Interviewer: A phenylalanine on a helix, beside a valine and an isoleucine, marks this site on a type II toxin-antitoxin system death-on-curing family toxin from an unclassified Methylobacterium. The binder is a nanobody, numbered sequentially along its chain.

The target is: MEGDPEQPIWFSPDQIERLNEMVVAETGENHLVLSHDLLAGAMARPVNLFLYEAITDIIVLGVRLIEALGKNHCFQQGNKRTAFVAGIAFMRNNGVQIDLADKVENADLIERLITGEASAEDVVARCRAARMAA

The starting nanobody is: QVQLVESGGGLVQPGRSLRLSCAASGYTSIDIFAAWYRQAPGKQRELVASILILGPDRYADSVKGRFTISRDNGKNTVYLQMNSLKPEDTAVYYCNVGLGDYWGQGTQVTVSS

Computed backbone of the complex, before any changes:
């Protein structure tokens, strides 16, 4: 296949389900997948950006994964934290490491992204500024 | 190609210590998730300890205060320090990375007098 762009390493729905289980266990919350279809749909959104809009920027794709998972309410509990961890893990797994020392600031950023008070572009810019050298 | 090489298992007396190592090679990043599971004969596999990016280390209640999970990202290696070993810790110990996708072959730990 000539000219095909390098494909990001994507997570499977099973991996995100296991991630939610780990996340909610930290707080004693319940792990329950409310809709496998909604989960698959959320995870497909950055894939569709890559395939149909030619978005290859790993930070952009990771932020869109956070947004999709956070808004889709796929799990009974832990949706925002699962979304945040999934996006950061996606970026890391694709060679991008972001400095995440301040948990309060990170939680506020993700809340604002999911409510629409911060744009995906603003969150992308924050991630670029926080990117660590390899 | 992901390969996990576990080491450090063996036969030890109760009250002694062992350190398990799991060296990963290939493109899997242990920075995201790493875990140790164990399975004793006739029992289901259970989580012993895990590290998740952005989360605290997690331990099974039966090992809290005795076991410590750690990693060295520069060496792409996960460790399990097992102190104050008891006969009930006897099991095959498995390293897991890639959010459940990659498993080691297992290393036997036997705690017996």
């Amino acid at each position: 296949m000539e000219g095909d762009p390098e494909q990001p390493i994507w997570f499977s729905p099973d991996q995100i389900e296991r991630l939610n289980e780990m996340v909610v266990a930290e707080t004693g919350e319940n792990h329950l997948v409310l809709s496998h279809d909604l989960l698959a749909g959320a995870m497909a959104r950055p894939v569709n950006l890559f395939l149909y809009e030619a978005i290859t920027d790993i930070i952009v794709l990771g932020v869109r994964l956070i947004e999709a998972l956070g808004k889709n309410h796929c799990f009974q509990q832990g949706n925002k934290r699962t979304a945040f961890v999934a996006g950061i893990a996606f970026m890391r797994n694709n060679g991008v490491q972001i400095d995440l020392a301040d948990k309060v600031e990170n939680a506020d950023l993700i809340e604002r992204l999911i409510t629409g008070e911060a744009s995906a572009e603003d969150v992308v810019a924050r991630c670029r500024a926080a990117r660590m050298a390899a | 190609q992901v390969q996990l090489v576990e080491s450090g298992g063996g036969l030890v007396q109760p009250g002694r210590s062992l350190r398990l190592s799991c060296a990963a090679s290939g493109y899997t990043s242990i920075d995201i998730f790493a875990a140790w599971y164990r399975q004793a004969p006739g029992k289901q596999r259970e989580l012993v300890a895990s590290i998740l990016i952005l989360g605290p280390d997690r331990y099974a209640d039966s090992v809290k205060g005795r076991f410590t999970i750690s990693r060295d990202n520069g060496k792409n290696t996960v460790y399990l320090q097992m102190n104050s070993l008891k006969p009930e810790d006897t099991a095959v110990y498995y390293c897991n990375v890639g959010l459940g996708d990659y498993w080691g072959q297992g290393t036997q730990v036997t705690v017996s007098s």

What evidence stands behind the comparisons?

Designer: Every structure and outcome is computed, with nothing measured in a lab.

Interviewer: Would the variant with I to L at position 53, in the binder's CDR2, be predicted to bind less well than the start?

Designer: Yes, predicted binding is weaker. I53 only grazes target V85 and I88, yet the leucine variant cannot be placed with confidence. Such light contacts don't explain the loss.

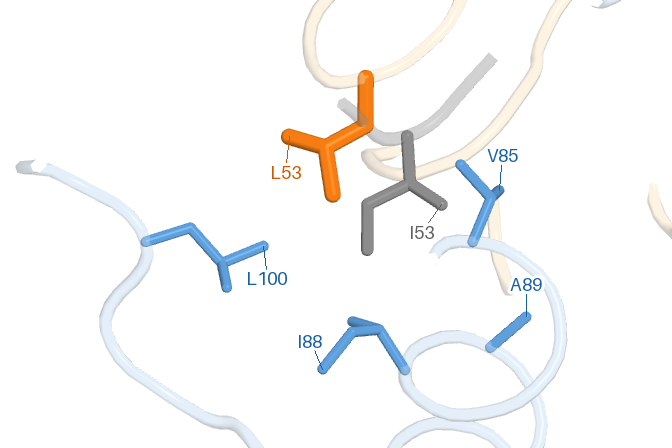
I to L at position 53, with the old side chain gray, the new one orange and target V85, I88, A89 and L100 blue. Throughout, dashed lines are the polar contacts of just the one model drawn; only those that persist from model to model count as bonds in the text.

Interviewer: Could L to F at position 54 boost predicted affinity?

Designer: No, it is expected to reduce binding. This CDR2 leucine nestles against target F84, V85, I88 and L100, and with phenylalanine no reliable arrangement emerges. The patch is hydrophobic, but a rigid ring may fit it poorly.

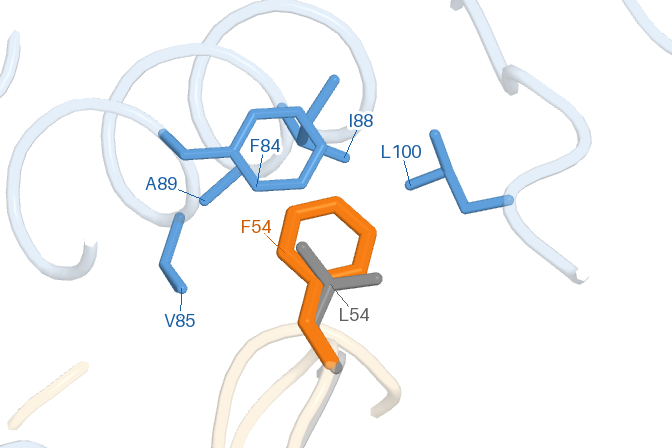
L to F at position 54, laid onto the earlier design's pose, with target F84, V85, I88 and L100.

Interviewer: How does F to L at position 33, in CDR1, alter the interaction?

Designer: The modelled interaction is diminished. F33 rests on target M22, while the leucine variant's placement is uncertain. Aromatic rings pair well with methionine sulfur, which may be what leucine cannot replace.

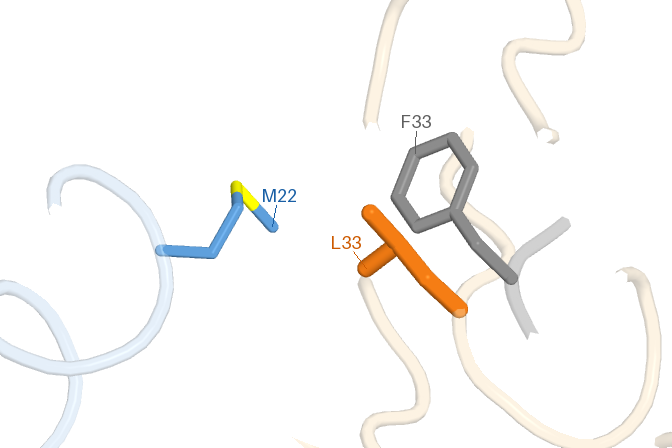
F to L at position 33, with target M22.

Interviewer: If I to W at position 32 were the only difference from the running best, would predicted binding remain the same?

Designer: No, it is predicted to decrease. I32 in CDR1 lies against target A89, R92 and N93. The mutation leaves no dependable pose, perhaps because tryptophan is too bulky to sit so close to the helix.

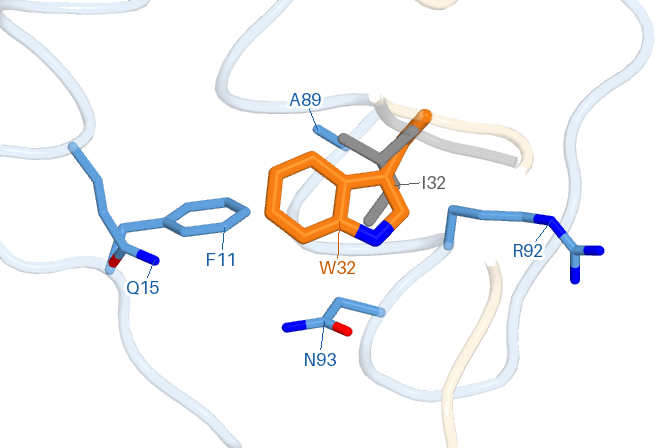
I to W at position 32, overlaid on the earlier pose, with target F11, Q15, A89, R92 and N93.

Interviewer: Would L to V at position 54 weaken modelled binding?

Designer: Yes, it is predicted to bind less well, and its docking is unresolved. Valine may be too short to span target F84, V85, I88 and L100 as leucine does. Taken with phenylalanine, this suggests that shape matters as well as hydrophobicity.

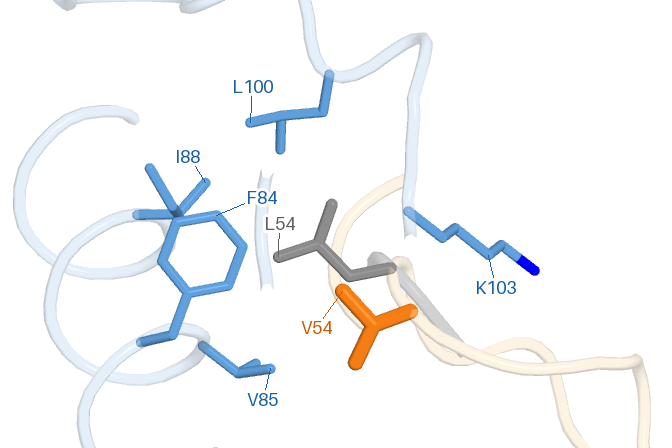
L to V at position 54, with target F84, V85, I88 and L100.

Interviewer: Could L to M at position 52, in CDR2, raise the expected affinity?

Designer: No, expected affinity falls. L52 contacts target L19 and V85, and methionine yields no trustworthy placement. A more flexible, unbranched chain may fill that hydrophobic space less snugly.

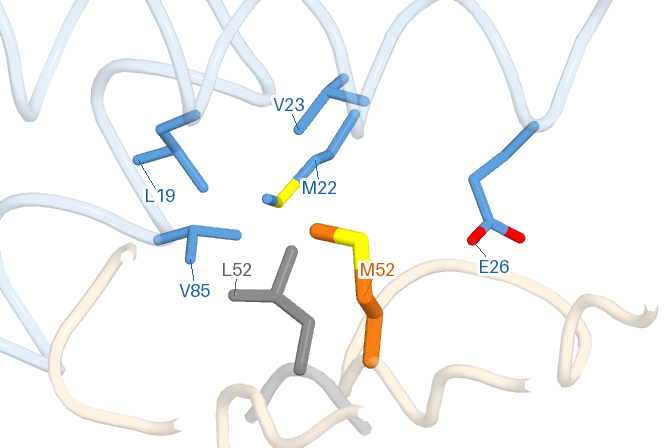
L to M at position 52, with target L19, M22, V23, E26 and V85.

Interviewer: What does S to Y at position 29 do to the interaction?

Designer: It diminishes the predicted interaction. S29 in CDR1 just brushes target R92 and N93. Tyrosine offers more surface, but the variant has no settled pose, so the contacts leave the cause open.

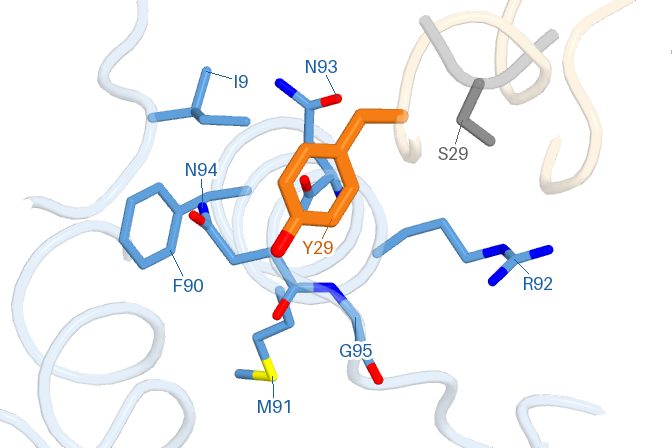
S to Y at position 29, laid onto the earlier pose, with target residues including R92, N93 and N94.

Interviewer: With L to V at position 52 as the sole mutation, would computed binding hold level?

Designer: No, computed binding drops, and the complex is again uncertain. Valine may fall short of target L19 and V85. Since methionine also loses, leucine's particular shape seems to suit this spot. The starting design is still the running best.

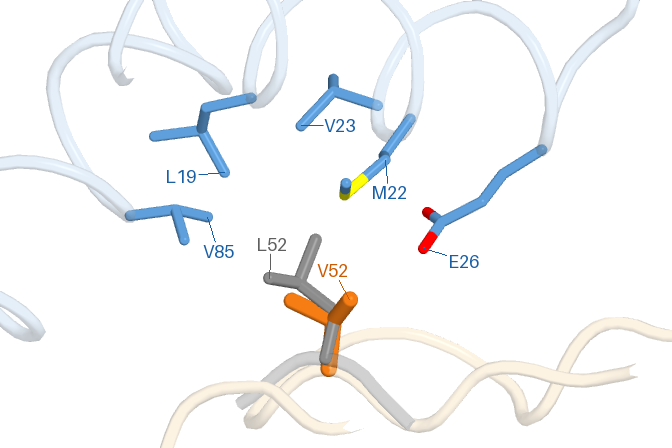
L to V at position 52, overlaid on the earlier pose, with target L19, M22, V23 and V85.

Interviewer: Would the variant with G to D at position 100, in the binder's CDR3, be expected to bind less well?

Designer: No, it is predicted to bind far better. Glycine hardly reaches target R18, whereas aspartate hydrogen-bonds to target Q15. Meanwhile, binder D101 loses its hydrogen bond and packing with Q15 and its salt bridge to R18. The carboxylate may meet the glutamine's amide more comfortably from position 100, though that trade alone doesn't explain so large a gain. D100 is carried forward in the new running best.

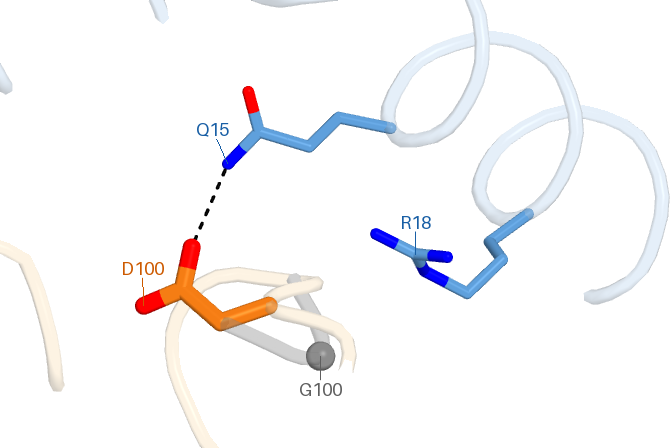
G to D at position 100, with target Q15 and R18.

Interviewer: Could L to Y at position 54 strengthen that design's predicted binding?

Designer: No, predicted binding falls sharply. Tyrosine keeps target F84 and I88 and adds a hydrogen bond to the backbone of target I98, but gives up target V85 and L100. Binder L99 also loses its backbone hydrogen bond to target R18. The new polar contact apparently cannot make up for leucine's fit.

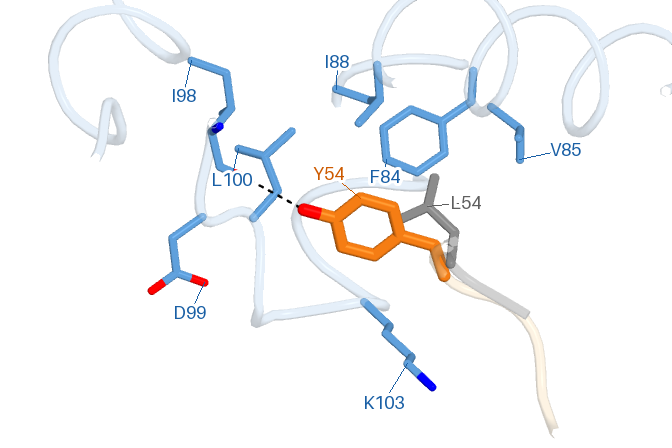
L to Y at position 54, with target F84, V85, I88, I98 and L100.

Interviewer: How does I to L at position 53 alter the interaction now that the binder has D100?

Designer: The computed interaction is diminished here too. Isoleucine skims target V85, I88 and R92, while leucine presses against those and A89. More contact need not mean a better fit, and the contacts themselves don't account for this loss.

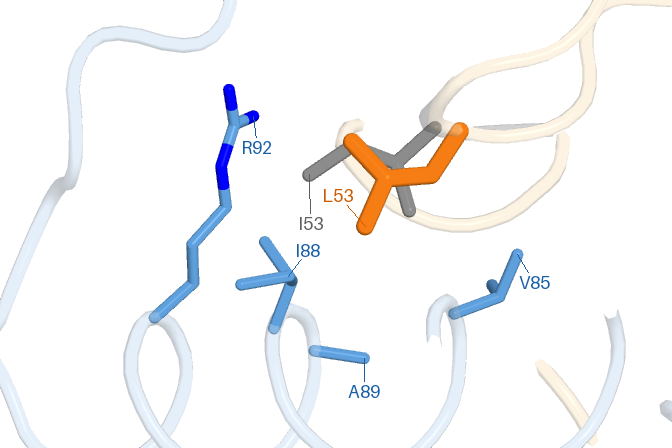
I to L at position 53, with target V85, I88, A89 and R92.

Interviewer: If G to Q at position 98 were the only difference from the running best, would modelled binding stay the same?

Designer: No, it is predicted to decrease greatly. The backbone hydrogen bond from this CDR3 position to target Q15 survives, and glutamine adds a hydrogen bond to target N93. That looks favorable, so the cost presumably lies elsewhere, perhaps in a loop shape that glycine adopts more easily.

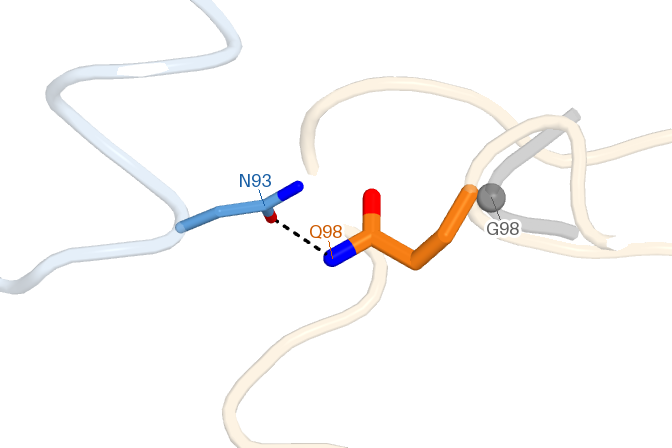
G to Q at position 98, with target N93.

Interviewer: Would I to W at position 53 lower predicted binding?

Designer: Yes, it is predicted to bind far less well. Isoleucine's light touch on target V85, I88 and R92 gives way to an unresolved complex. Along with the leucine results, this hints that a compact, beta-branched residue helps shape CDR2.

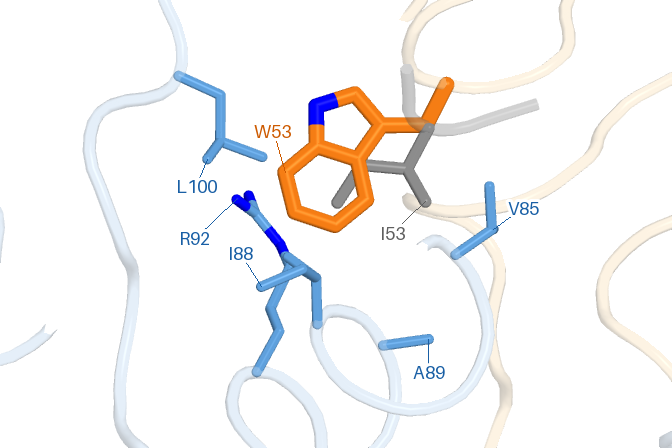
I to W at position 53, with target V85, I88, A89, R92 and L100.

Interviewer: Could D to W at position 101 boost the expected affinity?

Designer: No, it is expected to reduce binding steeply. In the running best, this CDR3 aspartate makes only glancing contact with target R18, and the tryptophan variant cannot be reliably positioned. Losing a negative charge near arginine could matter, as could the added bulk.

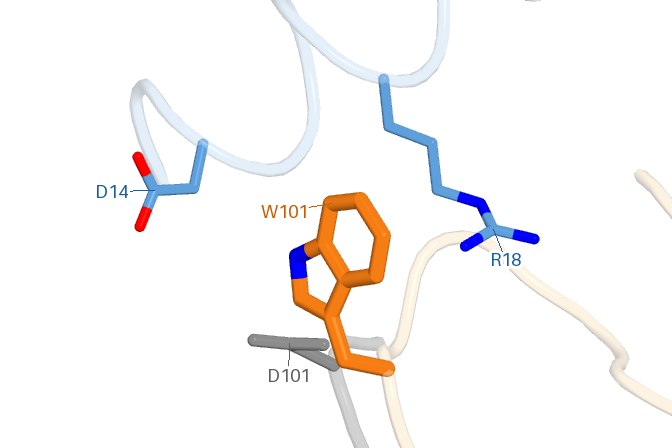
D to W at position 101, with target D14 and R18.

Interviewer: How does G to S at position 55, in CDR2, affect the interaction?

Designer: The predicted interaction is enhanced. Glycine scarcely meets target E26, while serine hydrogen-bonds to target E26 and R81. A hydroxyl can both donate and accept, which plausibly suits this acidic and basic pair. Binder I32 also regains the contact with target N93 that it has in the starting design. S55 joins D100 in the running best.

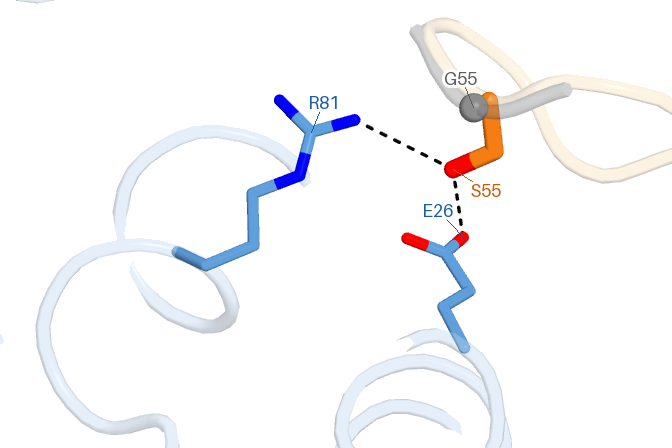
G to S at position 55, with target E26 and R81.

Interviewer: If G to P at position 98 were the only further mutation, would predicted binding be unchanged?

Designer: No, predicted binding drops heavily, and no convincing pose remains. G98 hydrogen-bonds to target Q15 through its backbone, and proline both restricts the backbone and removes its amide hydrogen. With glutamine also faring badly, glycine's small size or flexibility seems important.

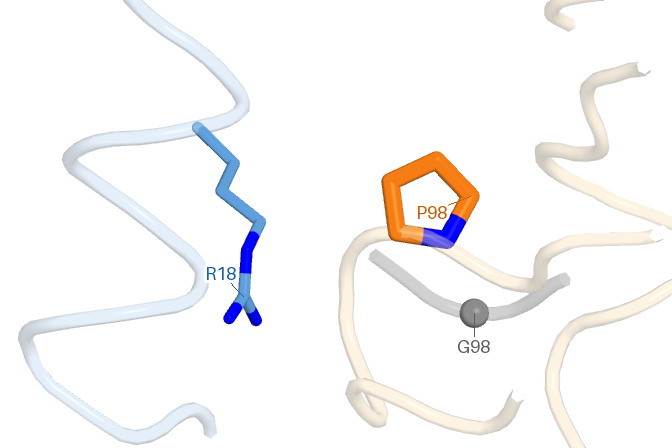
G to P at position 98, laid onto the earlier pose, with target R18.

Interviewer: Which design comes out best overall?

Designer: The one with G to D at position 100 and G to S at position 55. It is predicted to bind far better than the start, with moderate confidence in the modelled interface.

Its sequence is: QVQLVESGGGLVQPGRSLRLSCAASGYTSIDIFAAWYRQAPGKQRELVASILILSPDRYADSVKGRFTISRDNGKNTVYLQMNSLKPEDTAVYYCNVGLDDYWGQGTQVTVSS

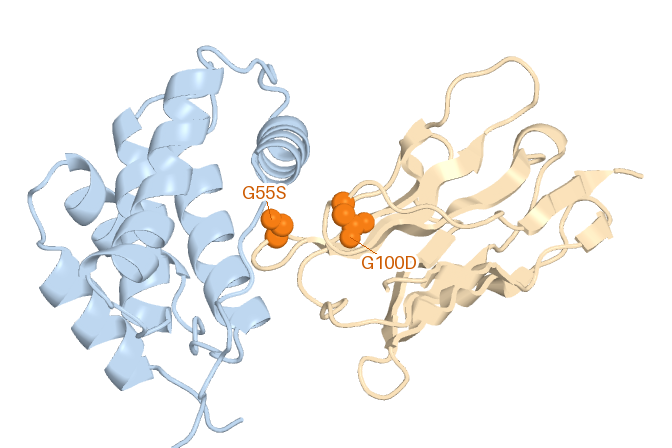
The whole final complex, with the target pale blue, the binder pale orange and the mutated side chains S55 and D100 as orange spheres.

Interviewer: What does this target want from a binder?

Designer: The predictions favor a closely fitted hydrophobic center. That means binder L54 against target F84, V85, I88 and L100, binder L52 against target L19, the aromatic binder F33 on target M22, and binder I32 against target A89, R92 and N93.

Around that center they favor small polar and acidic side chains. Binder S55 pairs with target E26 and R81, and in the final design binder D31 and D101 form salt bridges with target R92 and R18, respectively, although no variant tests D31. Binder G98 and L99 offer backbone hydrogen bonds to target Q15 and R18. Aspartate is strongly favored over glycine at binder position 100, even though its hydrogen bond to Q15 is not among the final contacts.

The predictions argue against swapping the leucines at binder positions 52 and 54, replacing F33, I53 or G98, and putting large aromatics at 29, 32 or 101. Many of those variants lack a reliable pose, so the preferences are clearer than their causes.